A tyrosine on a beta strand, with leucines and acidic side chains for neighbours, marked our site on the bacterial ATP synthase epsilon chain. The binder was an antibody Fv with a heavy chain (HC) and a light chain (LC).

The target sequence was: MKLSLHILTPDKEVLKEEVDEVLVPTVNGELGILPNHVSLLTQIQPGELITINSGKRNSYAITGGYLEVNNNQVNVLGDYAIRSEDIEISKAEEAKKKAEAMMKDKESVENFAEIEAQLRRSLLELKVAQRRRRPQ

The starting antibody was: VH: QITLKESGPTLVKPTQTLTLTCTFSGFSLSTFRLGVSWIRQPPGKALEWLASITDTDFKLNNPSLKSRLTVTKDTSKNQVVLTMTNMDPVDTATYYCARIAIDRDGVPALDIWGQGTLVTVSS VL: DIQMTQSPSSLSTSVGDRVTITCRASQDINNAFAWYQQKPGKAPKLLIYAADKLESGVASRFSGSGSGTDFTFTISSLQPEDVATYFCQQSLGGYFTFGQGTKLEIK

A model of the two together, with the target as the first chain:
């Protein structure tokens, strides 16, 4: 028995697959979802989402949003999501530096929340990508 | 302009099934991070949430009402329908539908409400 | 089953006064929390969502704070049009529970 997993953002569907298990970073810690999980809607904490299918693990950086679970359907509705192998480390480092510079410039006060969100996204991408570069 | 309006019977006999329709305009349940909830309020008492349905067809029912509740949507008609079985005089209340908007952090809120419809359950 | 306990159940005060209403959740709900205003004969109106975020079009004299189990709603300077019942609401897991309400009156 498998879960039907959709990872969605406003711009696109990042993933649509059947999987055995999903590990989701929630505000109350990592939530492991197996078939026949109780129905819920909960907040996602920025972090690493992991899928497990036939023993194969795949990893995604998710910046926030929420999770819907019902009848073995799992919808991850995020602001931003990317597969770990698709993260370009040099671009994530550049985006981090740009956001840090903009936060130091007080002329950007009106956009502070968006700049802060951009910085947190870049930090998460670098963390997830660095785990991938440091295999066992 | 965003509006929601409840329609259905205003008088129901005990044991009968109540069916209420929420018709809305100014938004669609094909739009990301939206939904509709049903809430009721007995006269002079607190609000009680009944059921929700979202743009992805995700559904939740209030567990205290067990299997009495069914919520469905027709996105093409901008309608959400609540069915509540085995009505009893204690179910007399104003029934509201309200839009769910889910913010960036995944916190739902009921941002736009219908005017409500009073449903009286009596023999 | 998450219960919300509001305090006080009623409050009478003067125009211009600072009003504080509190709400306690029976368990940690993080910021899955909102405040609503309901005037007699009307549907509720969302004022504050995610515990501390002001809804668009809502006057800046309204504010919310708190996280976890303890939440506070404040009107910085009470106006005549603020006579209403105020409700807190938790939304953890997508399951909504409302407080019993606080009836606010002007002396």
């Amino acid at each position: 028995m498998k879960l039907s997993l959709h990872i969605l953002t406003p711009d696109k569907e990042v993933l649509k697959e059947e999987v055995d298990e999903v590990l989701v970073p929630t505000v109350n810690g990592e939530l492991g979802i197996l078939p026949n999980h109780v129905s819920l809607l909960t907040q996602i904490q920025p972090g690493e989402l992991i899928t497990i299918n036939s023993g194969k693990r795949n990893s995604y950086a998710i910046t926030g949003g929420y999770l819907e679970v019902n009848n073995n359907q799992v919808n991850v509705l995020g602001d931003y999501a990317i597969r770990s192998e698709d993260i370009e480390i040099s671009k994530a480092e550049e985006a981090k530096k740009k956001a840090e510079a903009m936060m130091k410039d007080k002329e950007s006060v009106e956009n502070f929340a968006e700049i802060e969100a951009q910085l947190r996204r870049s930090l998460l991408e670098l963390k997830v990508a660095q785990r991938r570069r440091r295999p066992q | 302009q965003i509006t929601l309006k409840e329609s259905g019977p205003t008088l129901v006999k005990p044991t009968q099934t109540l069916t209420l329709t929420c018709t809305f305009s100014g938004f669609s349940l094909s739009t990301f991070r939206l939904g509709v909830s049903w809430i009721r309020q007995p006269p002079g008492k607190a609000l009680e949430w009944l059921a929700s349905i979202t743009d992805t067809d995700f559904k939740l029912n209030n567990p205290s009402l067990k299997s009495r509740l069914t919520v469905t949507k027709d996105t093409s008609k901008n309608q959400v329908v609540l069915t509540m079985t085995n009505m009893d005089p204690v179910d007399t209340a104003t029934y509201y539908c309200a839009r769910i908007a889910i913010d960036r952090d995944g916190v739902p809120a009921l941002d736009i409400w219908g005017q409500g419809t009073l449903v009286t359950v009596s023999s | 089953d998450i219960q919300m306990t509001q305090s006080p159940s009623s409050l009478s005060t003067s125009v211009g006064d600072r009003v504080t209403i509190t709400c306690r959740a029976s368990q940690d709900i993080n910021n899955a929390f909102a405040w609503y205003q309901q005037k007699p004969g009307k549907a509720p109106k969302l004022l504050i969502y995610a515990a501390d975020k002001l809804e668009s079009g809502v006057a800046s004299r309204f504010s919310g704070s708190g996280s976890g189990t303890d939440f506070t709603f404040t009107i910085s300077s009470l106006q005549p049009e603020d006579v209403a019942t105020y409700f807190c609401q938790q939304s953890l897991g997508g399951y909504f529970t409302f407080g019993q309400g606080t009836k606010l009156e002007i002396k």

Every structure and every effect on binding came from a computational prediction, and none was measured. Numbering ran sequentially along each chain; residues labelled HC or LC belonged to the antibody, and the others, like that tyrosine, Y66, to the target.

The first step combined F to R at HC position 58, R to M at HC position 104, and N to D at LC position 31. The phenylalanine had rested against L40, L41, E68, V69 and N70. The arginine had a salt bridge to D79 and a backbone hydrogen bond to G65, and the asparagine bonded to Q43. Predicted binding was far weaker. No reliable complex emerged, and the blame could not be divided among the mutations.

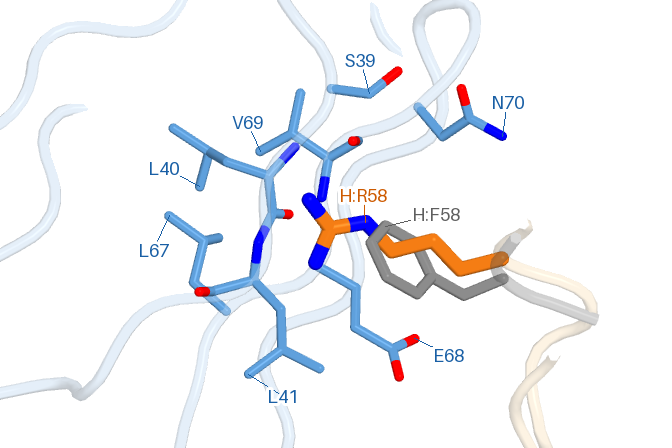
F to R at HC position 58, overlaid on the parent pose near L40, L41, E68 and N70, with the old side chain gray, the new one orange and target residues blue. The close-ups each come from a single predicted structure, whose polar contacts are dashed; the text goes by what most predictions agree on, which may be fewer bonds.

Step two made R to E at HC position 104, and G to W at both HC position 106 and LC position 94. The arginine had paired with D79, the HC glycine had grazed L41, Q43, G65 and Y66, and the LC glycine had bonded to L41, backbone to backbone. The result was a large predicted loss, without a trustworthy pose. Charge repulsion from D79 or crowding by either tryptophan could have contributed.

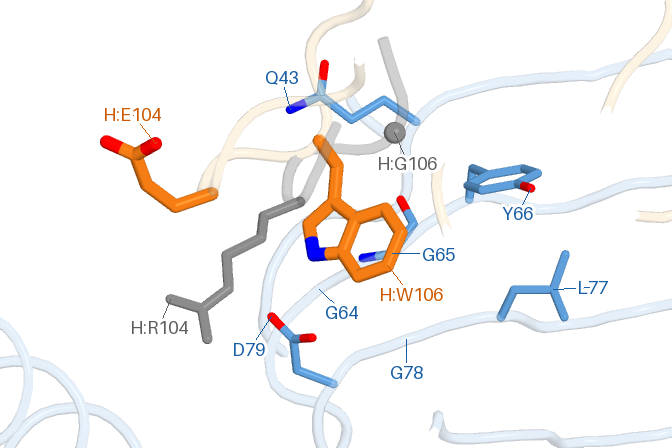
R to E at HC position 104 and G to W at HC position 106, near Q43, G65, Y66 and D79.

Next came G to I at LC position 93, another glycine hydrogen-bonded to the L41 backbone. This was predicted to be tolerated, with no real change, and the parent sequence stayed. That bond and some HC contacts disappeared, but HC R104 paired with E114 and LC N30 bonded to Q43, perhaps compensating.

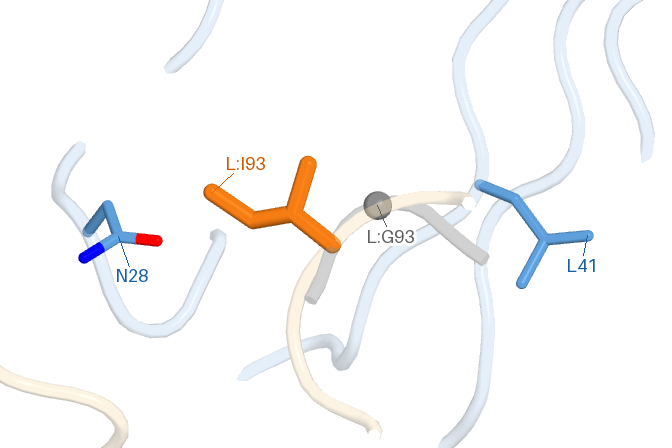
G to I at LC position 93, beside N28 and L41.

Step four tried F to R at HC position 58 alone, replacing the ring that lay across L40, L41 and E68 through N70. Predicted affinity was far lower, and the antibody could not be placed with confidence. Even with acidic E68 nearby, this patch apparently suited a flat, nonpolar ring much better than a flexible, charged chain.

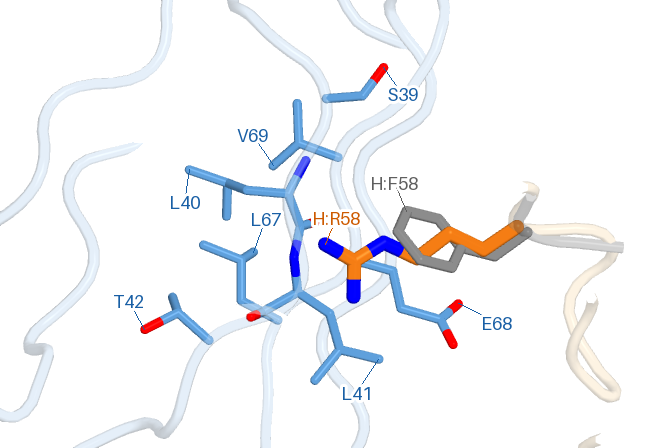
F to R at HC position 58, overlaid on the parent pose near L40, L41, E68 and V69.

Step five brought R to S at HC position 33, D to N at HC position 105, and G to K at LC position 93. The arginine had touched Y66, bonded to the L77 backbone and paired with D79; the aspartate and glycine had backbone hydrogen bonds with Q43 and L41, respectively. Predicted binding was essentially unchanged, so the parent sequence remained. Serine still met Y66, asparagine only brushed Q43 and G65, and lysine kept the L41 bond while leaning on L40. The HC R33 salt bridge seemed dispensable, at least in this combination.

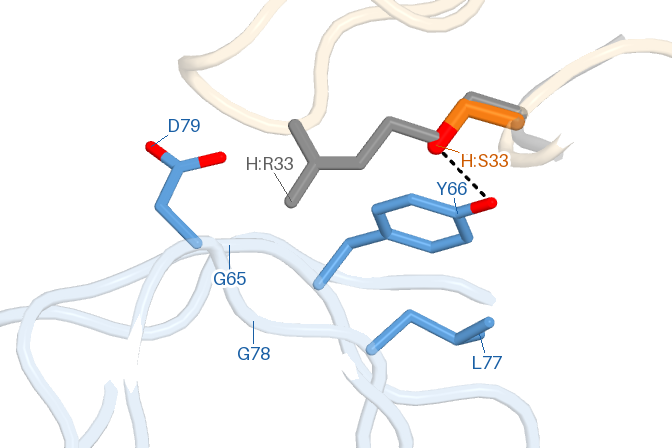
R to S at HC position 33, near Y66, L77 and D79.

In step six, the mutations were K to N at HC position 59, A to Y at LC position 32, and Y to I at LC position 95. The lysine had skimmed N70 and the alanine Q43, while the tyrosine had bonded to the S39 backbone. Together they were predicted to be severely damaging. With no credible pose to inspect, crowding near Q43 by the new tyrosine was only a guess.

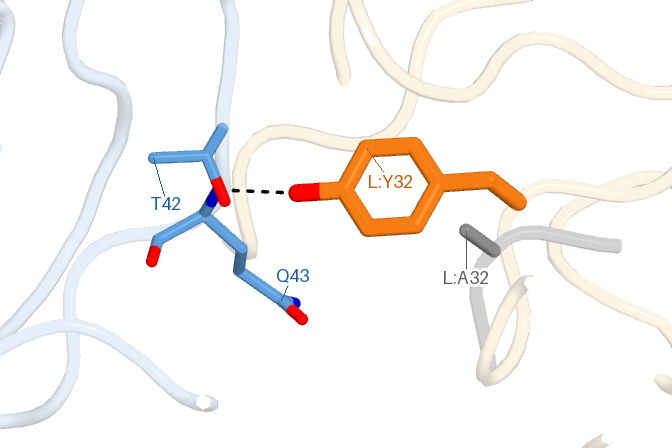
A to Y at LC position 32, beside T42 and Q43.

Step seven changed I to F at HC position 102, which had sat against Y66. There was a predicted gain, and this became the parent sequence. Phenylalanine kept Y66 and also reached L41, while HC R33 settled against L77. The larger ring probably covered this hydrophobic surface more fully.

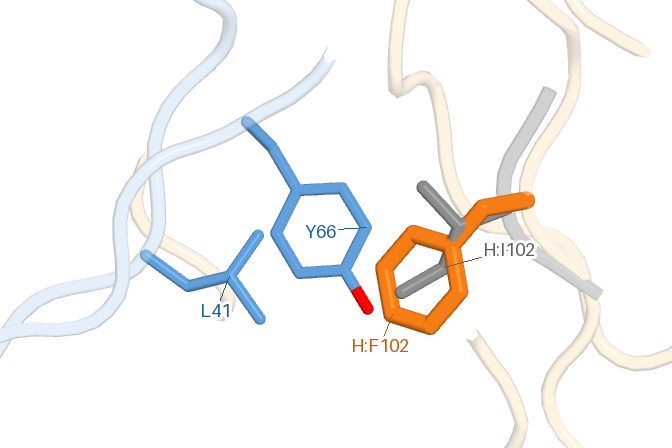
I to F at HC position 102, with L41 and Y66.

On that background came G to I at HC position 106, where glycine had lightly touched Q43, G65 and Y66. Predicted binding was weaker, and the mutation was dropped. Isoleucine packed against Q43, which HC V107 ceased to do, and both formed backbone hydrogen bonds to Y66. These contacts did not explain the loss; possibly the loop needed glycine's flexibility.

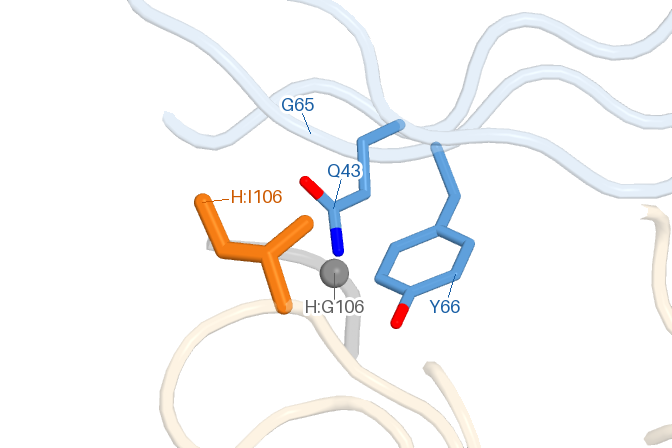
G to I at HC position 106, near Q43, G65 and Y66.

Step nine stayed within HC: F to S at position 32, R to N at position 33, and T to Y at position 54. The phenylalanine had nestled among L8, T9, P10 and L77, the arginine had engaged Y66, L77 and D79, and the threonine had hydrogen-bonded to E68. A large predicted loss followed, leaving no dependable pose. Lost hydrophobic packing was a plausible cause, though no mutation was isolated.

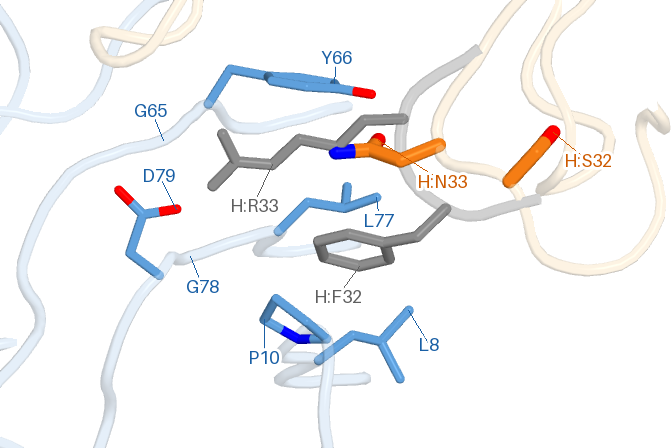
F to S at HC position 32 and R to N at HC position 33, overlaid on the parent pose near L8, P10, Y66, L77 and D79.

Step ten was F to L at LC position 33, which had no consistent contact with the target. It was predicted to be neutral and was not kept. Leucine likewise stayed clear of the interface.

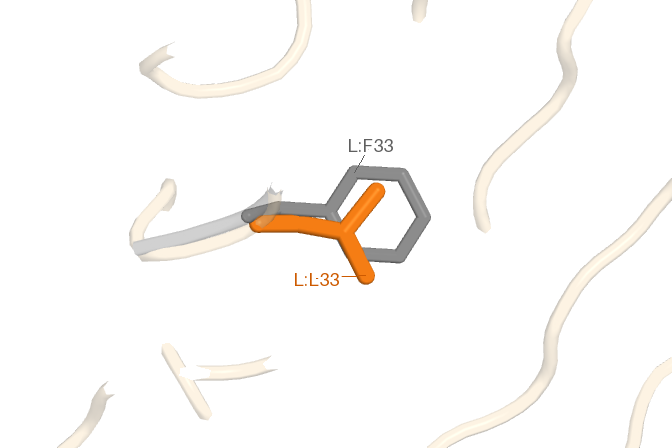
F to L at LC position 33, with no target residue close enough to draw.

Step eleven was I to L at HC position 100, also without a lasting target contact. This mutation was predicted to be advantageous and joined the parent sequence. Leucine made no stable contact either, so the interface offered no explanation. Moving the side-chain branch away from the backbone may have helped the loop settle.

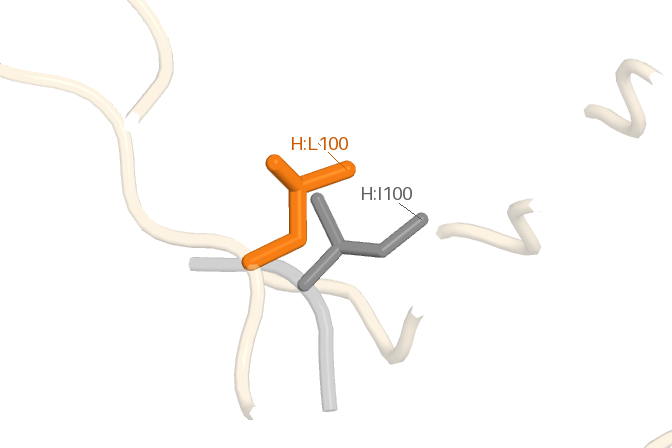
I to L at HC position 100, with no target residue near enough to show.

Step twelve combined F to V at HC position 102, R to N at HC position 104, and G to I at LC position 93. The ring had covered L41 and Y66, and the glycine had bonded to L41. In this parent, the arginine only skirted G64, G65, D79 and the helix around E114. Predicted affinity fell sharply. Valine retained Y66 but lost L41, asparagine lay against D79, and isoleucine gave up the backbone bond. Since the LC mutation had been tolerated earlier, the HC pair seemed the likelier cause.

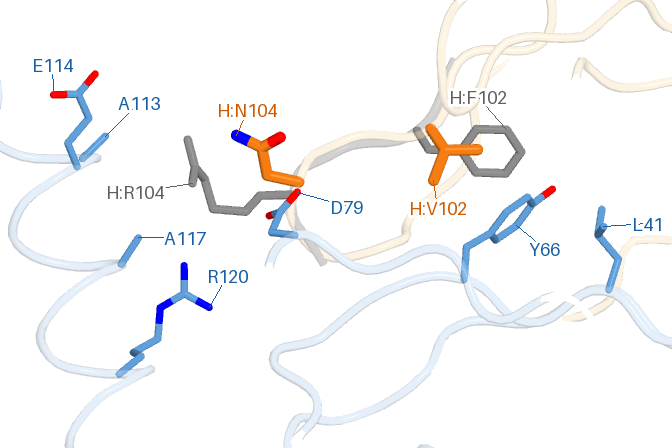
F to V at HC position 102 and R to N at HC position 104, near L41, Y66, D79 and E114.

Step thirteen, all in HC, made F to R at position 32, T to L at position 54, and G to Y at position 106. The old residues had, respectively, covered L8, T9, P10 and L77, bonded to E68, and grazed Q43, G65 and Y66. Predicted binding was much weaker, and the parent sequence stood. Arginine bonded to the T9 backbone, leucine met L41, and tyrosine spread over Q43, G64 and G65 and bonded to D79. These additions apparently could not offset losing the ring's packing, the threonine's hydrogen bond or glycine's flexibility.

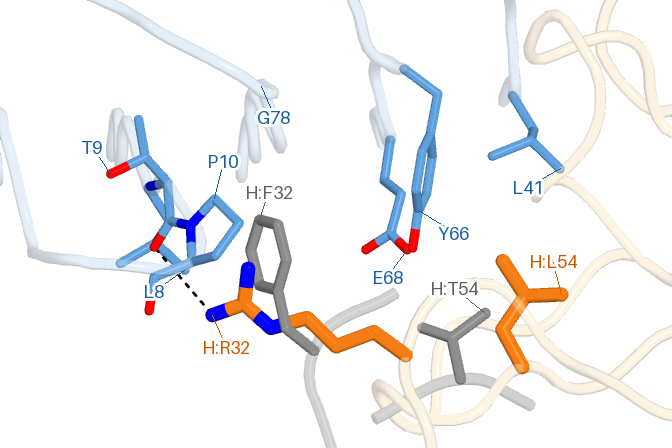
F to R at HC position 32 and T to L at HC position 54, near T9, P10, L41 and E68.

Step fourteen made D to H at HC position 55, N to Y at LC position 30, and Y to I at LC position 95. The aspartate had sat near the similarly charged E68, the asparagine had touched V27, and the tyrosine had bonded to the S39 backbone. Predicted affinity was higher, and all three were carried forward. Histidine lightly touched Y66 and L77, the new tyrosine kept V27 and hydrogen-bonded to N28, and isoleucine had no persistent contact. HC R104 also regained its G65 bond. Relief of charge repulsion and the N28 bond were both plausible contributors, but could not be separated.

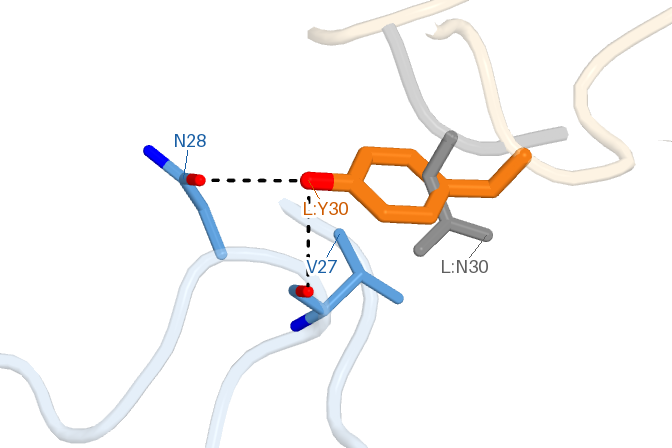
N to Y at LC position 30, beside V27 and N28.

That design was the best overall, with predicted binding far stronger than at the start. It had acquired HC H55, HC L100, HC F102, LC Y30 and LC I95.

Its sequence was: VH: QITLKESGPTLVKPTQTLTLTCTFSGFSLSTFRLGVSWIRQPPGKALEWLASITHTDFKLNNPSLKSRLTVTKDTSKNQVVLTMTNMDPVDTATYYCARLAFDRDGVPALDIWGQGTLVTVSS VL: DIQMTQSPSSLSTSVGDRVTITCRASQDIYNAFAWYQQKPGKAPKLLIYAADKLESGVASRFSGSGSGTDFTFTISSLQPEDVATYFCQQSLGGIFTFGQGTKLEIK

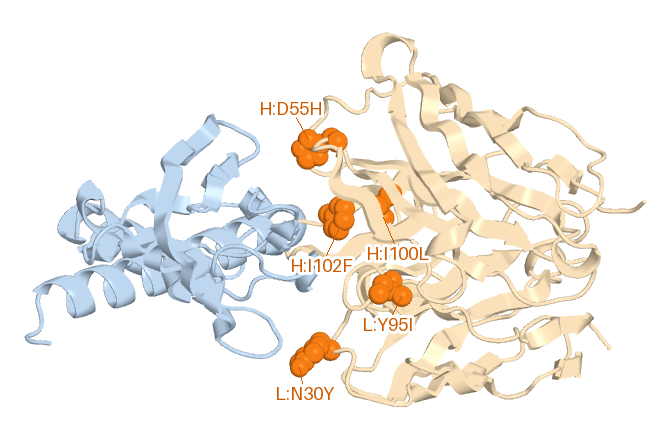
The whole final complex, with the target pale blue, the binder pale orange and side chains that differ from the start as orange spheres.

So what did this target want? The predictions favored aromatic rings on its hydrophobic patches: HC F102 over L41 and Y66, HC F58 across L41, E68 and N70, and, on less direct evidence, HC F32 by P10 and L77. Around them, the favored design had small hydroxyl side chains at HC T54 and HC T56 for E68, a positive HC R104 for D79 and E114, and hydrogen-bonding partners in LC Y30 for N28 and LC N31 for Q43. Away from the contacts, leucine was preferred at HC position 100. The predictions argued against trading those rings for small or charged residues, against bulk at HC position 106 and, more tentatively, against an acid beside E68.